# Mutational analysis of a nanobody designed against a DUF4258 protein

The target was a DUF4258 domain-containing protein from Paenibacillaceae.

Target sequence: MNQDDAILKVIKKLSDLGSYILTNHATDQRIVRGMSIQDVEDVLCNPTKIIRTDVINSISTYKIEGGFKKQRLAVEISGQNVVIVITAMD

Starting nanobody (VHH), numbered sequentially along the chain: QVQLQESGGGLVQPGGSLRLSCAASGSRVRGKVVGWYRQAPGKQREPVAISLLEDSTEYAEPVKGRFTISRDNAQNKVYLQMNSLKPEDTAVYYCWLLDLRTGSDSWGQGTQVTVSS

Predicted structure:
């Protein structure tokens, strides 16, 4: 199991348990891109790959792809093991 | 800076048991992904036991039912209980820690486990 696989497995596990939140920005951006809450949850509960990882102030933001529609979200994982959806993206 | 120090390796007869310990500093083990990898001579390092979260563990198929990973958050340690040891378990065992918030991982120096008659 490589590092990306571990990250995706943790995102899935936390999301299956309901341990995720959306920022106000992510909520705005999902609406702009026509994503329902169910679409966001489908990505979080069925992540398939990490497109890239951005590091800002020593915190990693993971751009993930997943779900039936192969949609993309930028997420962080807090120190309290909550998935934080930062934005929806192309 | 995260540092991991393994201990508890040694020589043991087949069927015996060992408990490996990993002392962490510079990071709490609580809330991190932690695990044990091993590397036998001439082979690639392979995962043995991974604790993804406090209650979520994955084991390599050859060690299921024989090895148990656990943590002590208060002492900031990770353990690997190894029972019913076989010669095939002979390897250097490495402690591993991944911080999901920062995306950084760290490795210990390794501890030798030798299972031999």

All structures and effects on binding described here were computed, and none was measured.

## 1. Variant D105R

The CDR3 mutation D105R was predicted to impair binding. D105 had only grazed target Q3, whereas the arginine packed against Q3, hydrogen-bonded to it and formed a salt bridge with target D4. Nearby, binder G103 lost its backbone hydrogen bond to Q3, binder L98 shifted from Q3 to target I7, and binder W96 came into contact with Q3. This rearrangement may have cost more than the new charge pair provided. The starting design remained the running best.

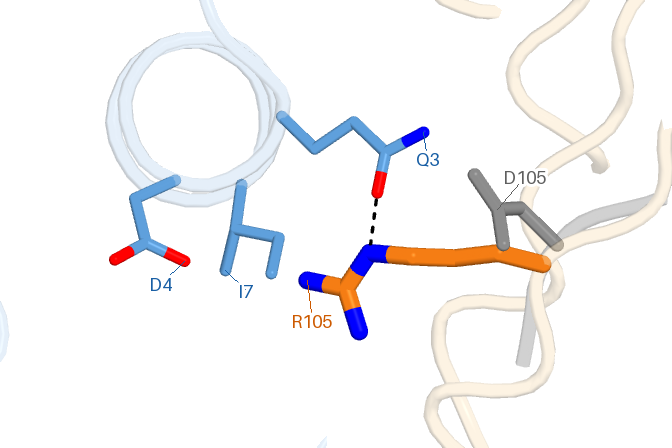
D105R beside target Q3, D4 and I7, with the old side chain in gray, the new one in orange and target residues in blue. Each close-up shows one of several predicted models, with close polar atoms joined by dashes; the text follows the consensus of the predictions, so the two can differ.

## 2. Variant L52Y+R101Q

Computed binding went up with L52Y+R101Q, which became the running best. In CDR2, Y52 covered the same target residues as the leucine (M1, A6, K9 and V10), although binder I50 lost contact with M1. In CDR3, Q101 preserved the arginine's packing against target I59 and its main-chain hydrogen bond with target S60. The contacts did not explain the gain, and neither mutation could be credited alone.

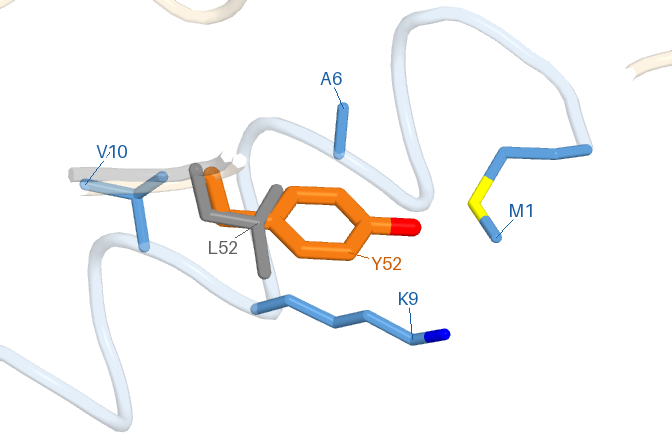
L52Y with target M1, A6, K9 and V10.

## 3. Variant Y52L+S56V

The predicted effect of Y52L+S56V was positive. The restored leucine lay against A6, K9 and V10 of the target helix, and binder I50 regained target M1. V56 contacted target K13, as the serine had, and its nonpolar side chain may have better suited the aliphatic stem of that lysine, though its contribution was not isolated. The new running best thus carried S56V+R101Q relative to the start.

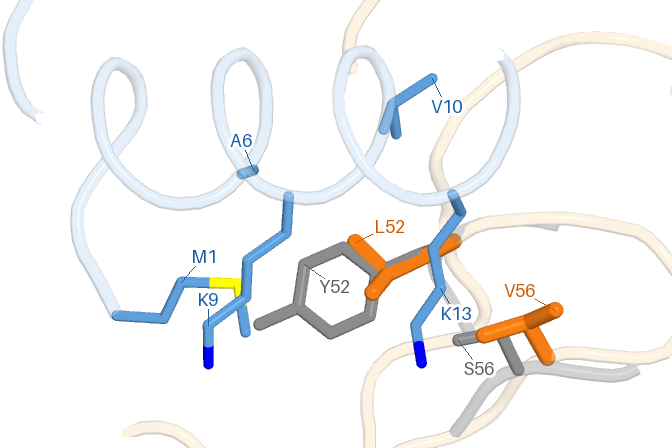
Y52L+S56V with target M1, A6, K9, V10 and K13.

## 4. Variant G103V

G103V sharply lowered computed binding and was not retained. The CDR3 glycine had hydrogen-bonded through its backbone to target Q3, whereas the valine rested against target S60 and Y62. Binder T102 lost its hydrogen bond to S60, and binder Q101 gained one there but left target I59. Glycine permits close approaches and backbone angles that are difficult for other residues, so a branched side chain probably distorted the loop.

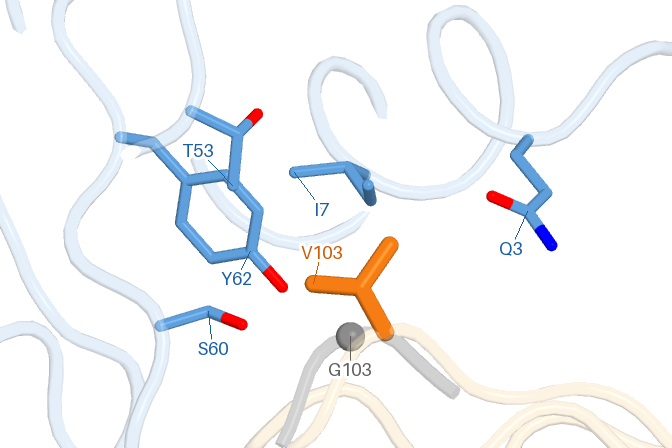
G103V with target Q3, I7, T53, S60 and Y62.

## 5. Variant L98Q+G103S

L98Q+G103S was predicted to impair binding severely, leaving the running best unchanged. Q98 still lay against target Q3, though with a more polar side chain. S103 contacted target Y62 and lacked the glycine's backbone bond to Q3. The resemblance to G103V suggested that even a small side chain was unwelcome at position 103, but L98Q may have shared in the loss.

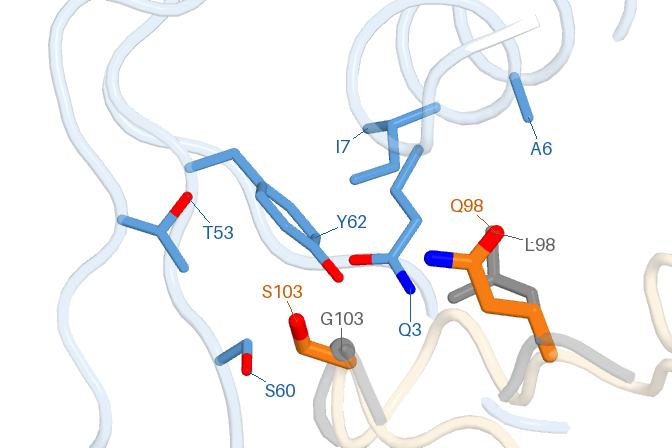
L98Q+G103S with target Q3, A6, I7, S60 and Y62.

## 6. Variant V56K+G103E

For V56K+G103E, the predicted effect was strongly negative, and both mutations were discarded. V56 had contacted target K13 and G103 had bonded to target Q3, but the variant could not be placed reliably on the target, so its contacts were unknown. Repulsion between the two lysines and crowding of CDR3 by the glutamate were plausible but unconfirmed causes.

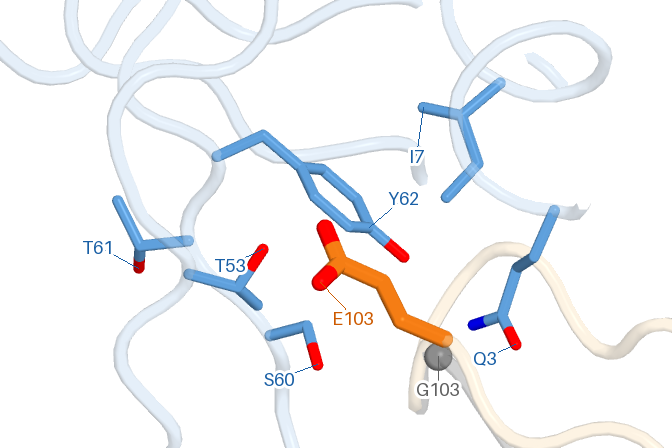
G103E, with the variant superimposed on the earlier design's pose, beside target Q3, I7, S60, T61 and Y62.

## 7. Variant G31F

G31F, in CDR1, was predicted to improve binding and was carried forward. The glycine had scarcely reached target N81. The phenylalanine packed against target Q80 and N81, and its backbone formed a hydrogen bond to N81. As the only mutation, it accounted for the gain, most likely because the large ring engaged a target loop that glycine had left mostly uncovered.

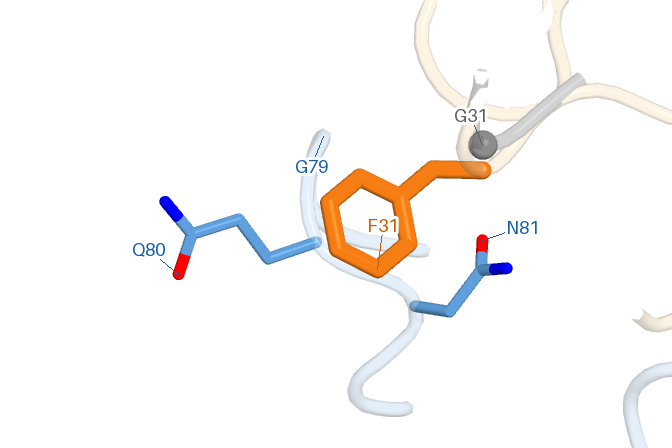
G31F with target G79, Q80 and N81.

## 8. Variant L100I+Q101L

Computed binding fell steeply with L100I+Q101L, and the running best stood. I100 kept target V10 and I77 and the backbone bond to target Y62, but lost target I7. Q101 by now reached target I59, S78 and G79, of which the leucine missed G79. Binder F31 also lost its packing against target Q80 and its bond to N81. Isoleucine branches closer to the backbone than leucine and may have fitted this hydrophobic patch less well, although the two mutations were not separated.

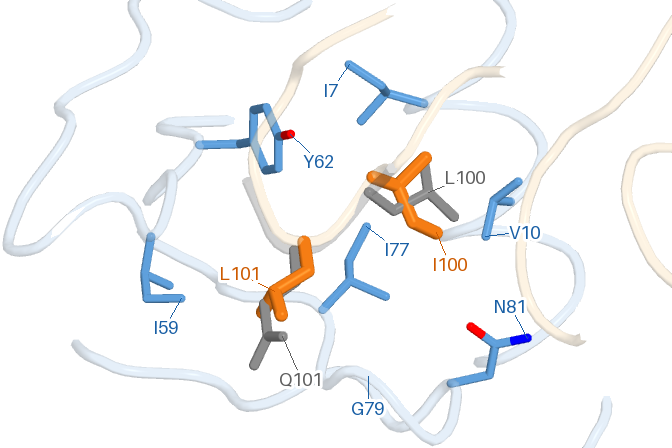
L100I+Q101L with target I7, V10, I59, Y62, I77 and G79.

## 9. Variant F31N+D105K

F31N+D105K had a large negative predicted effect and was set aside. N31 hydrogen-bonded to the backbone of target G79 and still touched N81, but gave up the packing against Q80 and the backbone bond to N81. K105, like the aspartate, only brushed target Q3. The clearest change was therefore at position 31, where a new polar contact may have been a poor exchange for the ring, though the charge reversal at 105 could also have mattered.

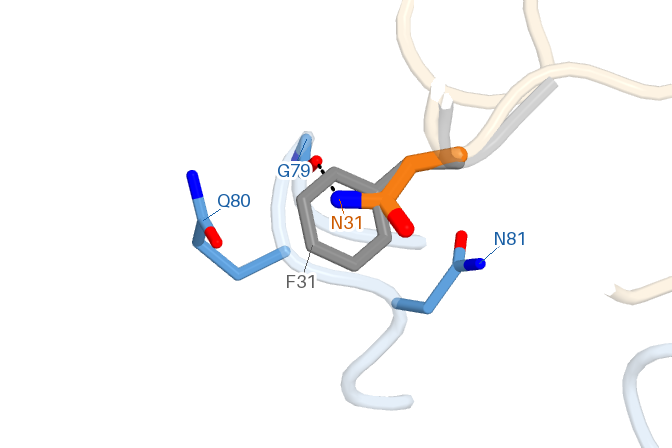
F31N with target G79, Q80 and N81.

## 10. Variant F31M+L53K

With F31M+L53K, computed binding went down markedly, and neither mutation was kept. M31 retained target Q80 and the backbone bond to N81 but no longer packed against N81. L53 had rested on target L14, whereas K53 found no stable partner. Binder L52 also lost target A6 and K9, and binder E58 lost target M1. Placing a charge at a hydrophobic contact may have loosened CDR2 from the helix, a loss that new contacts from binder P47 and G103 apparently did not offset.

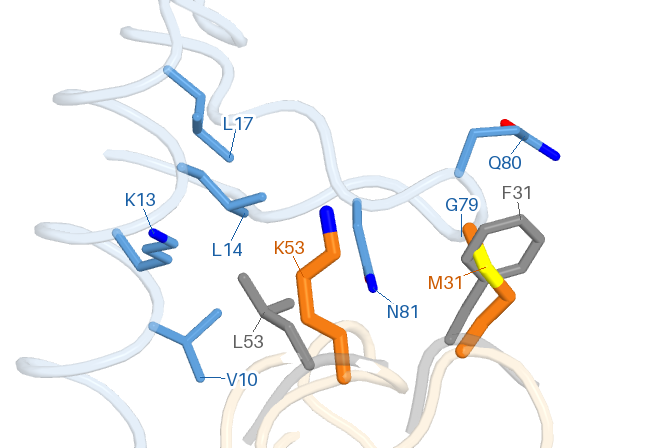
F31M+L53K with target V10, K13, L14, Q80 and N81.

## 11. Variant L52Y+V56L

The predicted effect of L52Y+V56L was negative, so the running best was retained. Y52 added target M1 to the leucine's contacts, L56 stayed on target K13, and binder D55 formed a salt bridge with K13. However, binder Y37 lost its hydrogen bond to the M1 backbone, and binder E58 lost its packing against M1. The bulkier pair may have unsettled the fit around the target's N-terminus, although tyrosine had earlier been part of a predicted gain in a different background.

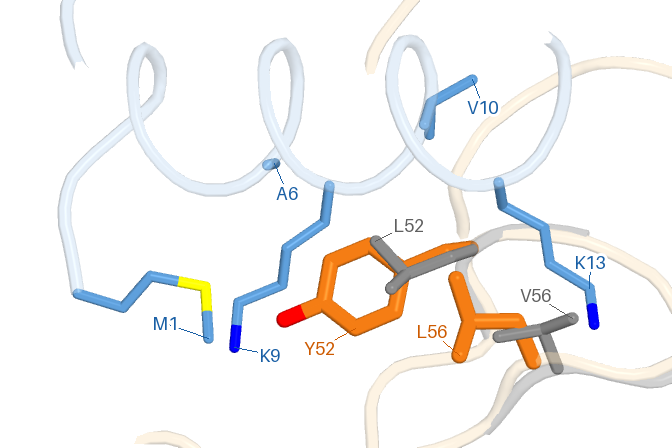
L52Y+V56L with target M1, A6, K9, V10 and K13.

## 12. Variant F31Y

F31Y left computed binding essentially unchanged, and F31 stayed in the running best. The tyrosine reproduced the packing against target Q80 and N81 and the backbone bond to N81, and also reached target G79. The shared aromatic ring seemed to supply what mattered, with little added by the hydroxyl group.

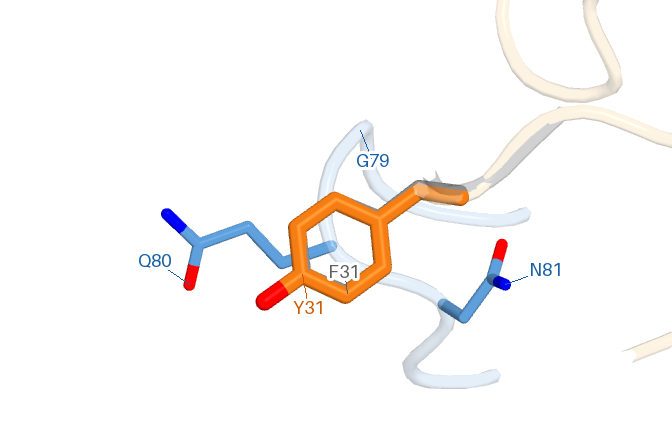
F31Y with target G79, Q80 and N81.

## 13. Variant L52P+L100M

L52P+L100M was predicted to impair binding greatly and was dropped. P52 made only marginal contact with target A6 and V10, where the leucine had packed against both and against K9. M100 kept target I7, V10 and I77 and the backbone bond to Y62. The contacts pointed to the proline, which is short and constrains the backbone, but a cost from the more flexible methionine was not excluded.

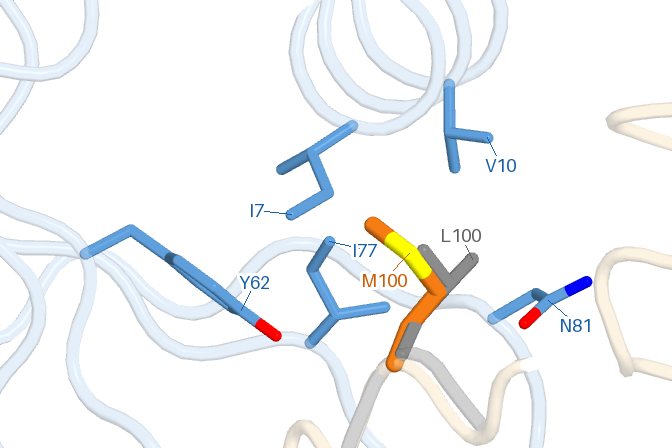
L100M with target I7, V10, Y62, I77 and N81.

## 14. Variant L52Y+V56A

A large drop in computed binding followed L52Y+V56A, which was not adopted. Y52 again reached target M1, and binder Y37 again lost its bond to the M1 backbone. A56 still touched target K13. This variant differed from L52Y+V56L only at position 56 and fared worse, suggesting that, at least alongside Y52, alanine offered too little surface to the lysine.

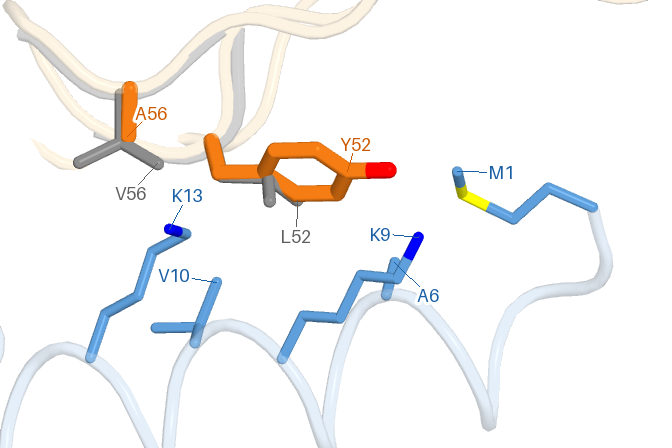
L52Y+V56A with target M1, A6, K9, V10 and K13.

## 15. Variant Q101S

Computed binding went down with Q101S, and the glutamine was kept. The serine preserved the main-chain hydrogen bond with target S60 but lost all packing against target I59, S78 and G79. Position 101 therefore appeared to contribute through the reach of its side chain as well as through its backbone.

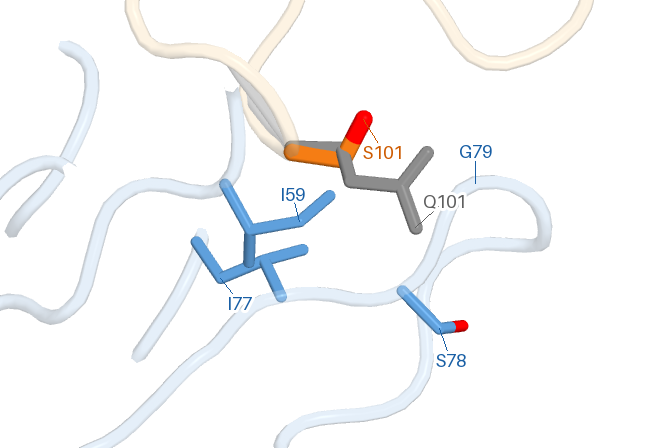
Q101S with target I59, I77, S78 and G79.

## 16. Variant E58P

E58P had a strongly negative predicted effect and did not replace the running best. The glutamate had packed against target M1 and K9 and formed a salt bridge with K9, whereas the proline retained only M1. Loss of the charge pair was the likeliest cause, although proline may also have strained the CDR2 backbone.

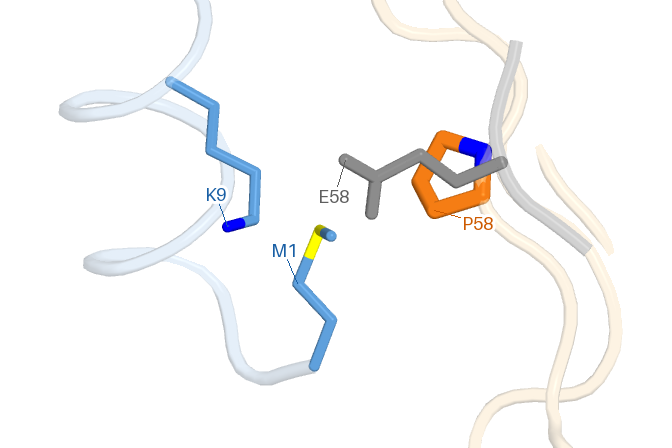
E58P with target M1 and K9.

## 17. Variant L52A

L52A was predicted to impair binding substantially, so the leucine remained. The alanine hardly reached target A6 and V10 and lost K9, which binder V56 now contacted. Binder E58 came close to the like-charged target D5, binder Y37 lost its bond to target M1, and binder F31 lost target Q80 and its bond to N81. Such widespread changes from one truncation suggested that L52 helped to seat the whole nanobody.

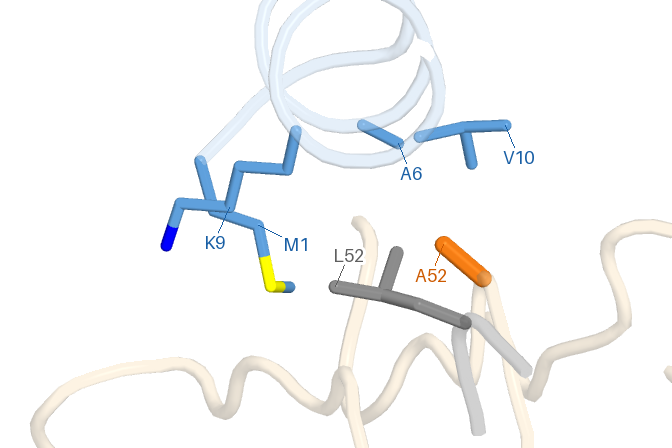
L52A with target M1, A6, K9 and V10.

## 18. Variant L100I+G103D

L100I+G103D sent computed binding far down and was not carried forward. I100 once more lost target I7, and binder F31 lost its bond to target N81. D103 replaced the glycine's backbone bond to target Q3 with a side-chain bond, and both packed against and hydrogen-bonded to target Y62. These additions apparently could not compensate for an altered CDR3 fit, though the share of each mutation remained unresolved.

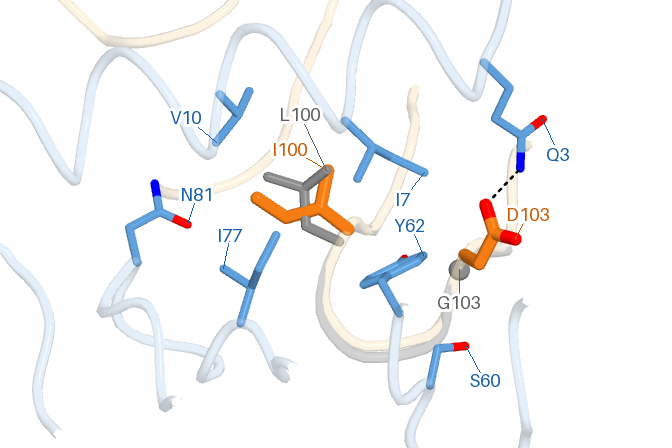
L100I+G103D with target Q3, I7, V10, Y62, I77 and N81.

## The final design and the preferences of the target

The best design overall was variant 7, which carried G31F+S56V+R101Q. Its computed binding was far better than that of the starting nanobody, and its interface was predicted with confidence.

Final sequence: QVQLQESGGGLVQPGGSLRLSCAASGSRVRFKVVGWYRQAPGKQREPVAISLLEDVTEYAEPVKGRFTISRDNAQNKVYLQMNSLKPEDTAVYYCWLLDLQTGSDSWGQGTQVTVSS

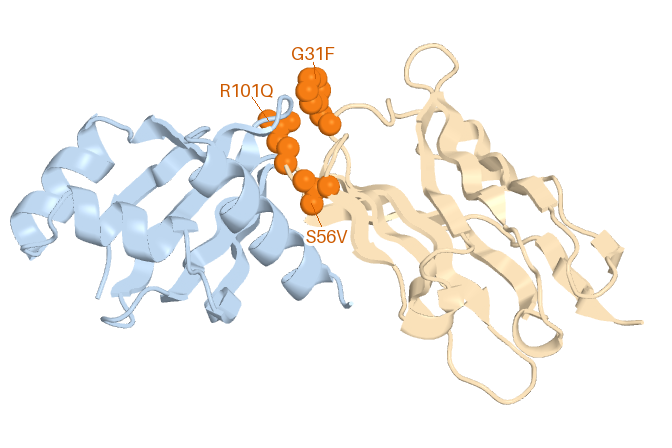
The final complex, with the target in pale blue, the binder in pale orange and the side chains of G31F+S56V+R101Q as orange spheres.

Along the target helix, the predictions favored nonpolar CDR2 side chains of moderate size: L52 against target A6, K9 and V10, L53 against L14, and V56 against K13. Beside them, binder E58 supplied an acidic partner for target K9, while binder Y37 and I50 held target M1.

In CDR3, they favored leucine at position 100, spanning target I7, V10 and I77, and glutamine at 101, reaching target I59, S78 and G79. Glycine was preferred at 103, where every variant bearing a side chain fared far worse, though only valine was tested alone. The backbone of this loop hydrogen-bonded to target Y62, S60 and Q3. In CDR1, an aromatic residue at 31, either phenylalanine or tyrosine, suited the target loop at Q80 and N81.

The predictions disfavored shortening binder residues 52 or 101, proline at 58 and arginine at 105. On the weaker evidence of paired mutations, they also disfavored proline at 52, lysine at 53 or 56, and isoleucine at 100. Added salt bridges and hydrogen bonds brought no net predicted benefit when they came at the expense of the existing packing and backbone bonds.